# Mutants of a minibinder against Cu-Zn superoxide dismutase

The target was superoxide dismutase [Cu-Zn] from Kluyveromyces lactis.

Target sequence: VNAVAVLKGDSSVSGIVRFEQESEDQQTKISWEITGNDANALRGFHIHTFGDNTNGCTSAGPHFNPFNKNHGAPEDEERHVGDLGNIPTDAQGISKGSLTDKHIKLLGPLSIVGRTVVVHAGQDDLGKGGDAESLKTGNAGARHACGVIGISNA

Starting binder: HSRFERRLERIRRRLQRLRRRIARLQRKVARQGDPQLQSEASDFRQSANDAIRYYLFVIRHRSKKYARELAGYLSELISKVSRFEREV

Co-folded model of the target and the binder:
């Protein structure tokens, strides 16, 4: 299965995020090309619960957290399903990369199809900020761009 | 009726009961005015909504595997809600 999100928002940030999962037993591959950000930065990158952008990115709701866990890094056992960490930007404010994840699914009852990808204004502290907000959002700040995840042709 | 259908009915009843418990918790913590407690109760509501979507998937696909997984997930969620109820 292939899926895609086109990221837009009330900022200069825009881009495309692609997802691929070959079978339920395989990890999901995530790839992106996102432009218009600040140079040489880290930016929070998360799957949010609702594919609802009726109020920009805020209507997408909180991080997708079906197991009622605290916010964490992608490699942590304690994380939201939607916790994909940070994406880095280069000297031109471009982020281009890929990762694989065992928690993100396109197949099965917890599929992220129809939910929202968000790129945040700030760096995700990965649950290590030492305050209550760190365990909810990673103190990643405003939602600069977002897009609903839809099934794609390839 | 089948063992599978009886399991689905048990899951449905537990979900309905859990939804009512969480609704009561949300009202209780809203009266207290503690933002952290309100946030925790809201997170439980979201998790219960996700469990309902999971249930609808299980019914549609008639998956014994996912019915079993949902029962386990629901038990863990209920346990967390019970601990929170004692806290507030």
């Amino acid at each position: 299965v292939n899926a895609v999100a086109v990221l837009k928002g009330d900022s200069s940030v825009s881009g495309i995020v692609r997802f691929e999962q070959e079978s339920e037993d395989q990890q999901t591959k995530i790839s992106w090309e996102i432009t218009g950000n600040d140079a040489n930065a880290l930016r929070g990158f998360h799957i949010h619960t609702f594919g609802d952008n009726t109020n920009g990115c805020t209507s997408a709701g909180p991080h997708f957290n079906p197991f009622n866990k605290n916010h964490g890094a992608p490699e942590d056992e304690e994380r939201h399903v939607g916790d994909l960490g940070n994406i880095p930007t280069d000297a031109q404010g471009i982020s281009k990369g890929s990762l694989t994840d065992k928690h993100i699914k396109l197949l099965g009852p917890l599929s992220i199809v129809g939910r929202t990808v968000v790129v945040h204004a700030g760096q995700d502290d990965l649950g290590k900020g030492g305050d209550a907000e760190s365990l909810k959002t990673g103190n990643a700040g405003a939602r600069h761009a977002c897009g609903v995840i839809g099934i794609s042709n390839a | 009726h089948s063992r599978f259908e009886r399991r689905l009915e048990r899951i449905r009843r537990r979900l309905q009961r859990l939804r009512r418990r969480i609704a009561r918790l949300q009202r209780k913590v809203a009266r207290q005015g503690d933002p952290q407690l309100q946030s925790e109760a809201s997170d439980f509501r979201q998790s219960a909504n996700d469990a309902i979507r999971y249930y609808l998937f299980v019914i549609r696909h008639r998956s014994k595997k996912y019915a079993r997984e949902l029962a386990g997930y629901l038990s863990e969620l209920i346990s967390k809600v019970s601990r929170f109820e004692r806290e507030v």

All structures and effects on binding described here were computed, and none was tested by experiment.

## Q46L+L77N

Introduced into the starting binder, which served as the first template, Q46L+L77N did not appreciably alter predicted binding. The binder's Gln46 had only grazed target Thr49 and Phe50, whereas Leu46 rested against target Pro62. Asn77, like the leucine before it, made only glancing contact near target Asn68. Elsewhere, binder Ser47 met target Pro66 and binder Asp50 formed a salt bridge with target Arg115. These contacts brought no net benefit, and the template was retained.

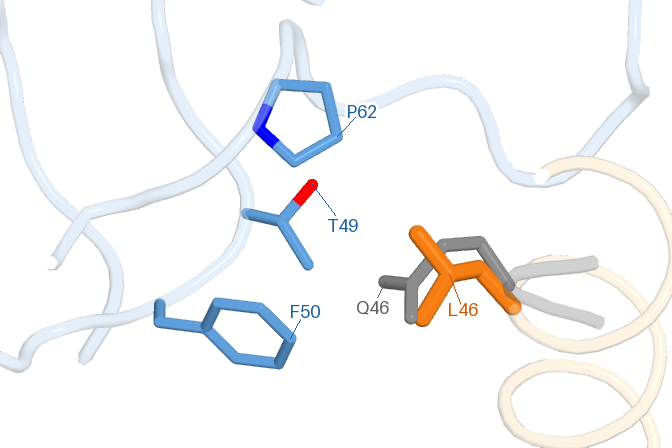
Q46L beside target Thr49, Phe50 and Pro62, with the old side chain in gray, the new one in orange and target residues in blue. Here and below, any dashes link polar atoms that lie close in one sampled model; a bond that most other predictions lack is treated as absent in the text.

## E40D+K80L

Compared with the template, E40D+K80L was predicted to reduce affinity severely. The binder's Glu40 had made no lasting contact, but its Lys80 had hydrogen-bonded to the backbone of target Phe67 and Asn68, which a leucine side chain cannot do. That loss was a plausible cause, although the mutant could not be placed reliably on the target and the two effects could not be separated. The pair was dropped.

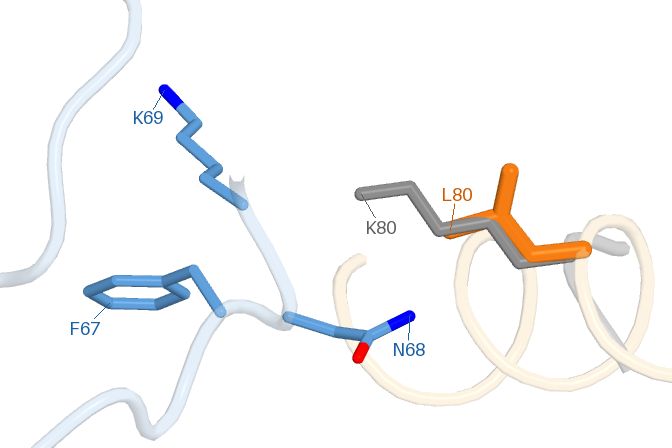
K80L with target Phe67, Asn68 and Lys69.

## Y54I+F57Y+Y73W

Y54I+F57Y+Y73W seemed to leave modeled affinity lower. The binder's Ile54 still lay against target Pro109 and Leu110, and its Tyr57 against target Gly108 and Pro109. Binder Trp73 kept target Phe67 and reached Leu110, but gave up the tyrosine's packing and backbone hydrogen bond with Pro66. New contacts from binder Gln46 and Asp50 evidently did not compensate. No single mutation could be blamed, and the template stood.

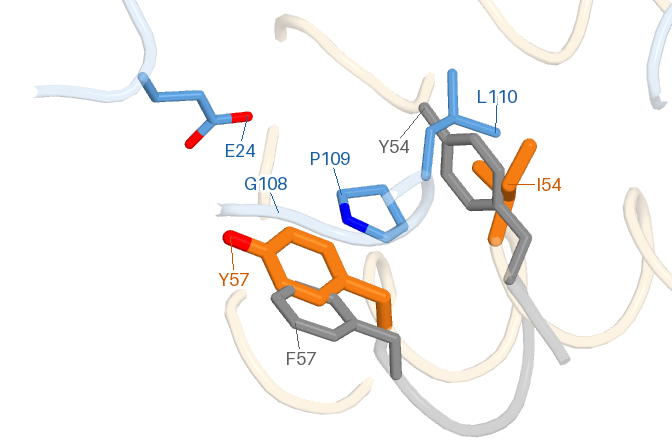
F57Y and Y54I near target Glu24, Gly108, Pro109 and Leu110.

## D50S+K80L

Swapped into the template, D50S+K80L greatly impaired predicted binding and was rejected. No dependable model of the complex emerged. In the template, binder Asp50 had leaned on target Pro66, while binder Lys80 bonded to the backbone just beyond it. Shortening one side chain and removing the other's amino group may have loosened two holds on the same target loop.

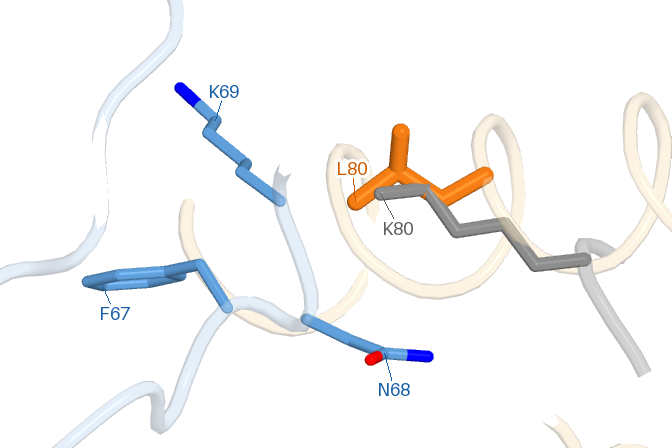
K80L alongside target residues Phe67, Asn68 and Lys69.

## F57W+Y73W

Relative to the template, F57W+Y73W was predicted to enhance affinity, and this mutant became the new template. The binder's Trp57 covered target Gly108 and Pro109, as phenylalanine had. Its Trp73 preserved the tyrosine's contacts with target Pro66 and Phe67, this time including the hydrogen bond to the Pro66 backbone.

Since the partners were unchanged, the gain may have come from broader indole rings covering them more fully; proline and glycine both accommodate flat aromatic faces. The share of each tryptophan was unresolved.

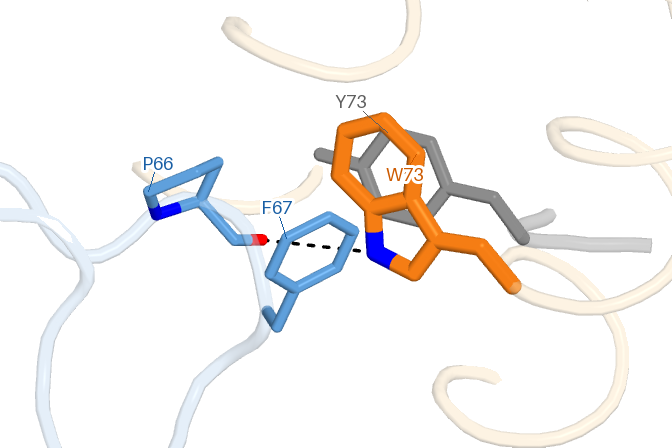
Y73W with target Pro66 and Phe67.

## Q26E

Q26E appeared to leave computed affinity where it was. Position 26, on the binder's first helix, made no persistent contact as either glutamine or glutamate. A salt bridge arose elsewhere, between binder Lys65 and target Asp25, without evident benefit. The mutation was not kept.

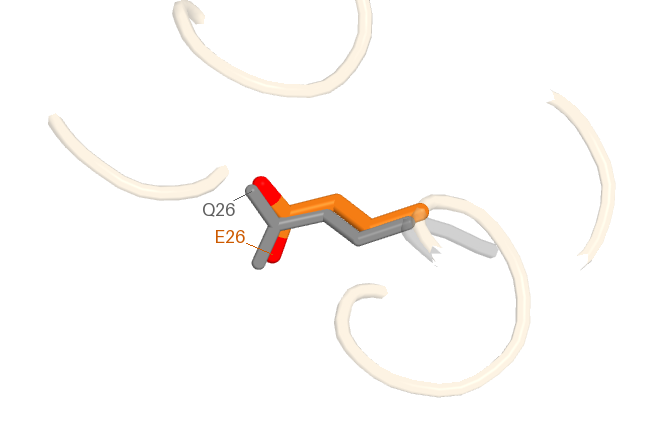
Q26E, with no target residue near enough to be drawn.

## W57L

Placed in the template, W57L sharply weakened predicted binding, and the binder no longer had a well-defined position on the target. As a lone mutation, it showed the importance of this site on the second helix. Leucine is hydrophobic but smaller and branched, so target Gly108 and Pro109 probably called for a broad ring. The binder kept Trp57.

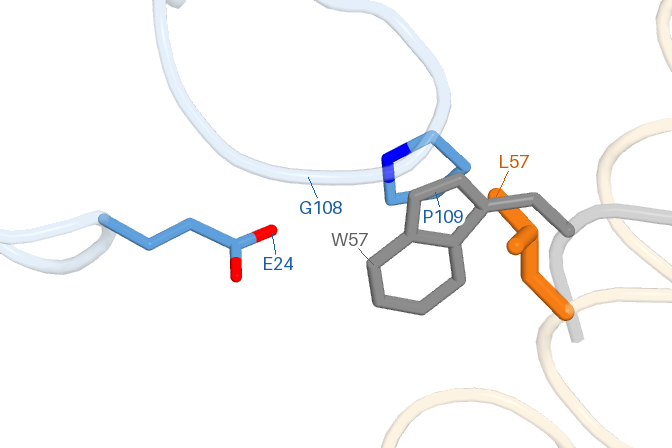
W57L near target Glu24, Gly108 and Pro109.

## D50E

D50E was predicted to raise affinity above that of the template and was carried forward. The binder's Asp50 had rested on target Pro66. Glu50 kept that contact, added target Phe64 and formed a salt bridge with target Arg115. The extra methylene presumably gave the same charge a better reach while offering more surface for packing. The gain came even though binder Trp73 lost its hydrogen bond to the target's Pro66 backbone.

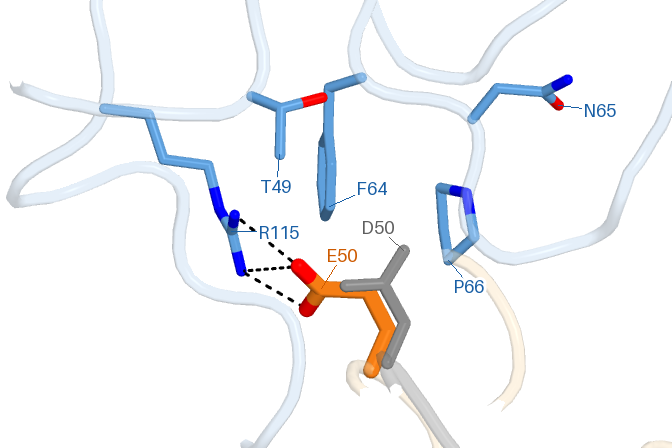
D50E among target Thr49, Phe64, Asn65, Pro66 and Arg115.

## A51F+Y54I

A51F+Y54I seemed to leave modeled affinity higher, and both mutations entered the template. The binder's Ala51 had lacked a stable partner, whereas Phe51 reached target Phe67. Binder Ile54 maintained the tyrosine's contacts with target Pro109 and Leu110, while binder Trp73 drew away from target Pro66. The new aromatic pairing was the likeliest source of the gain, but neither mutation was examined alone.

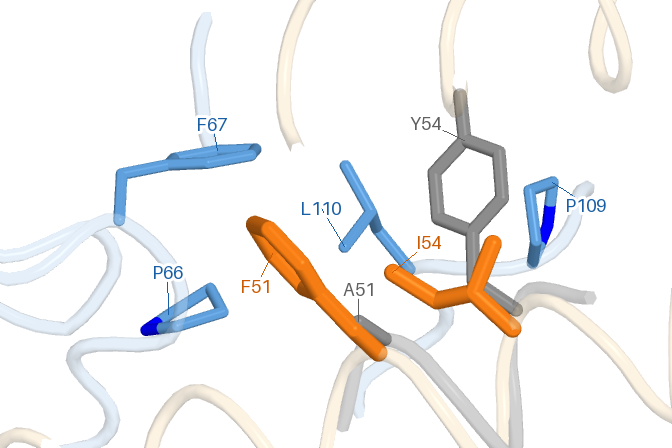
Y54I and A51F with target Pro66, Phe67, Pro109 and Leu110.

## D43W+S47Y+Y66V

Built into the template, D43W+S47Y+Y66V badly impaired computed binding and was discarded. Each original binder residue had made a polar interaction: Asp43 a salt bridge with target Lys136, Ser47 hydrogen bonds to the backbone of target Asn65 and Pro66, and Tyr66 a hydrogen bond to target Glu24. Binder Tyr66 had also packed against target Glu24 and Pro109.

The mutant gave no trustworthy bound structure. Lost polar pairing, crowding by the new rings and the space left by valine were all possible causes.

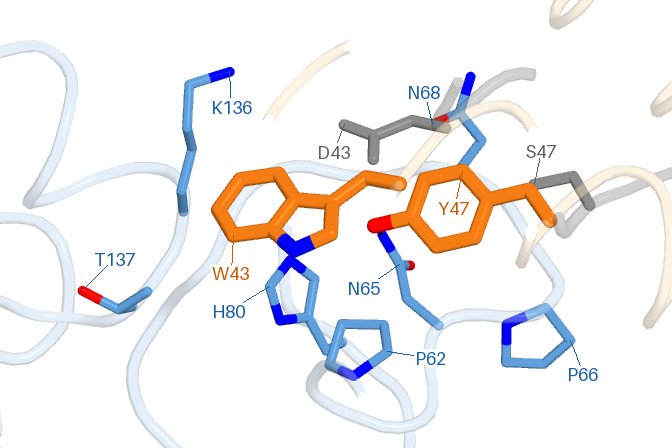
S47Y and D43W amid target residues including Asn65, Pro66 and Lys136.

## L8A+E40D+Q46L

Against the template, L8A+E40D+Q46L was predicted to enhance affinity slightly, and all three mutations were adopted. Binder position 8 had no regular target partner before or after. The binder's Asp40 formed a salt bridge with target Lys136 that glutamate had not, and its Leu46 settled against target Phe50 and Pro62, where glutamine had merely brushed Phe50. Either the charge pair or the nonpolar contact could have explained the small gain. E40D was at least tolerated here, which cast suspicion on K80L in their earlier pairing.

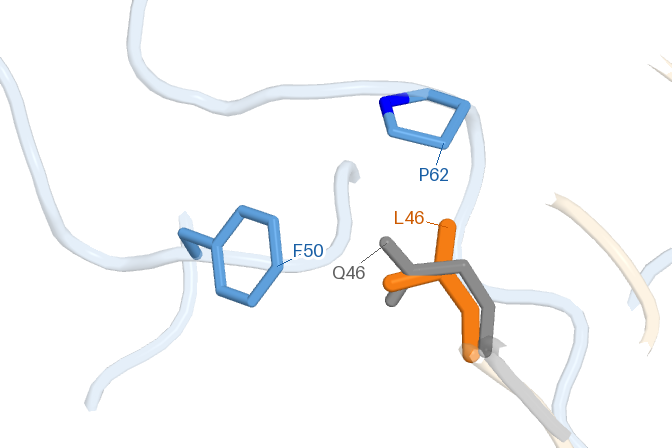
Q46L with target Phe50 and Pro62.

## R53E

R53E apparently left predicted affinity unchanged and was not retained. The binder's Arg53 had sat near the like charge of target Arg115. Glutamate removed that apposition but found no steady partner. Meanwhile, binder Trp73 gained contact with target Leu110, and binder Lys80 lost its packing against target Asn68. Any repulsion between the arginines was perhaps too mild for its relief to matter.

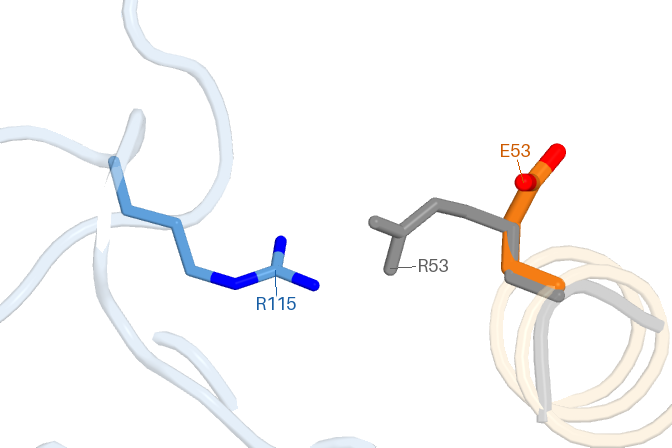
R53E beside target Arg115.

## K80L

Introduced alone into the template, K80L made no clear difference to modeled binding, and lysine was kept. The binder's Leu80 only skimmed target Phe67 and Asn68, without the lysine's backbone hydrogen bonds, while binder Trp73 picked up target Leu110.

Both earlier mutants containing K80L had suffered large predicted losses. The interface may since have gained enough support to spare those bonds, or the accompanying mutations may have contributed to the losses.

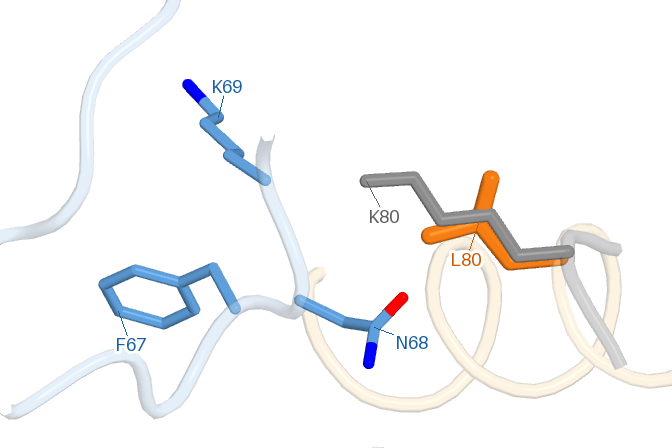
K80L next to target Phe67, Asn68 and Lys69.

## W73Y

The reversion W73Y was predicted to preserve the template's affinity and was not adopted. Either ring lay against target Phe67. Binder Ser47 gained a hydrogen bond to the target's Asn68 backbone, binder Arg53 moved away from target Arg115, and binder Lys80 lost part of its hold on target Phe67 and Asn68. The equivalence of the two rings suggested that F57W had driven the gain from F57W+Y73W, although the surrounding interface had since changed.

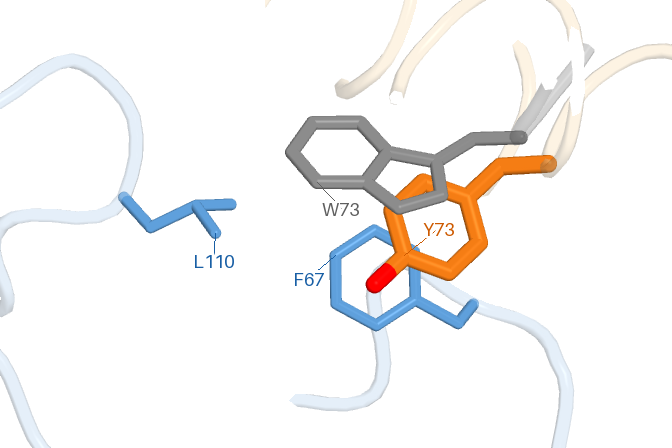
W73Y with target Phe67 and Leu110.

## The final design

The best design overall carried L8A+E40D+Q46L+D50E+A51F+Y54I+F57W+Y73W. It was predicted to bind far better than the starting binder, through a confidently modeled interface on its second and third helices.

Final binder: HSRFERRAERIRRRLQRLRRRIARLQRKVARQGDPQLQSDASDFRLSANEFIRIYLWVIRHRSKKYARELAGWLSELISKVSRFEREV

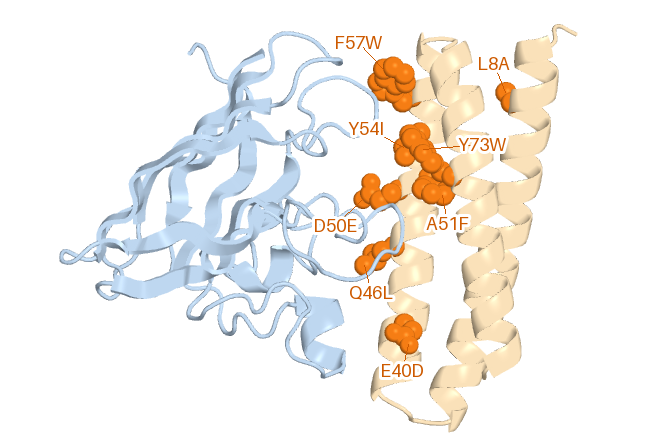
The whole final complex, with the target in pale blue, the binder in pale orange and side chains that differ from the start as orange spheres.

## What the predictions favored

The site consisted mostly of target loops, and the predictions favored covering their exposed rings with aromatic and nonpolar side chains. The clearest preferences were for a broad aromatic, tryptophan, at binder position 57 over target Gly108 and Pro109, and for glutamate at binder position 50, long enough to engage target Phe64, Pro66 and Arg115. Combined mutations supported phenylalanine at binder position 51 against target Phe67 and, more weakly, leucine at 46 against target Phe50 and Pro62. Binder position 54 accepted isoleucine alongside Phe51, and position 73 took tyrosine or tryptophan.

Polar contacts completed the favored interface: acidic binder residues at 40 and 43 for target Lys136, a small hydroxyl at binder position 47 for the loop backbone, and binder Tyr66 for target Glu24. None of these was tested singly.

The predictions argued against leucine at binder position 57 and against replacing binder Asp43, Ser47 and Tyr66 together with hydrophobic or bulky residues. They also counseled caution in removing binder Lys80 before the rest of the interface was well developed. Adding negative charge at binder positions 26 or 53, where it found no partner, brought no predicted benefit.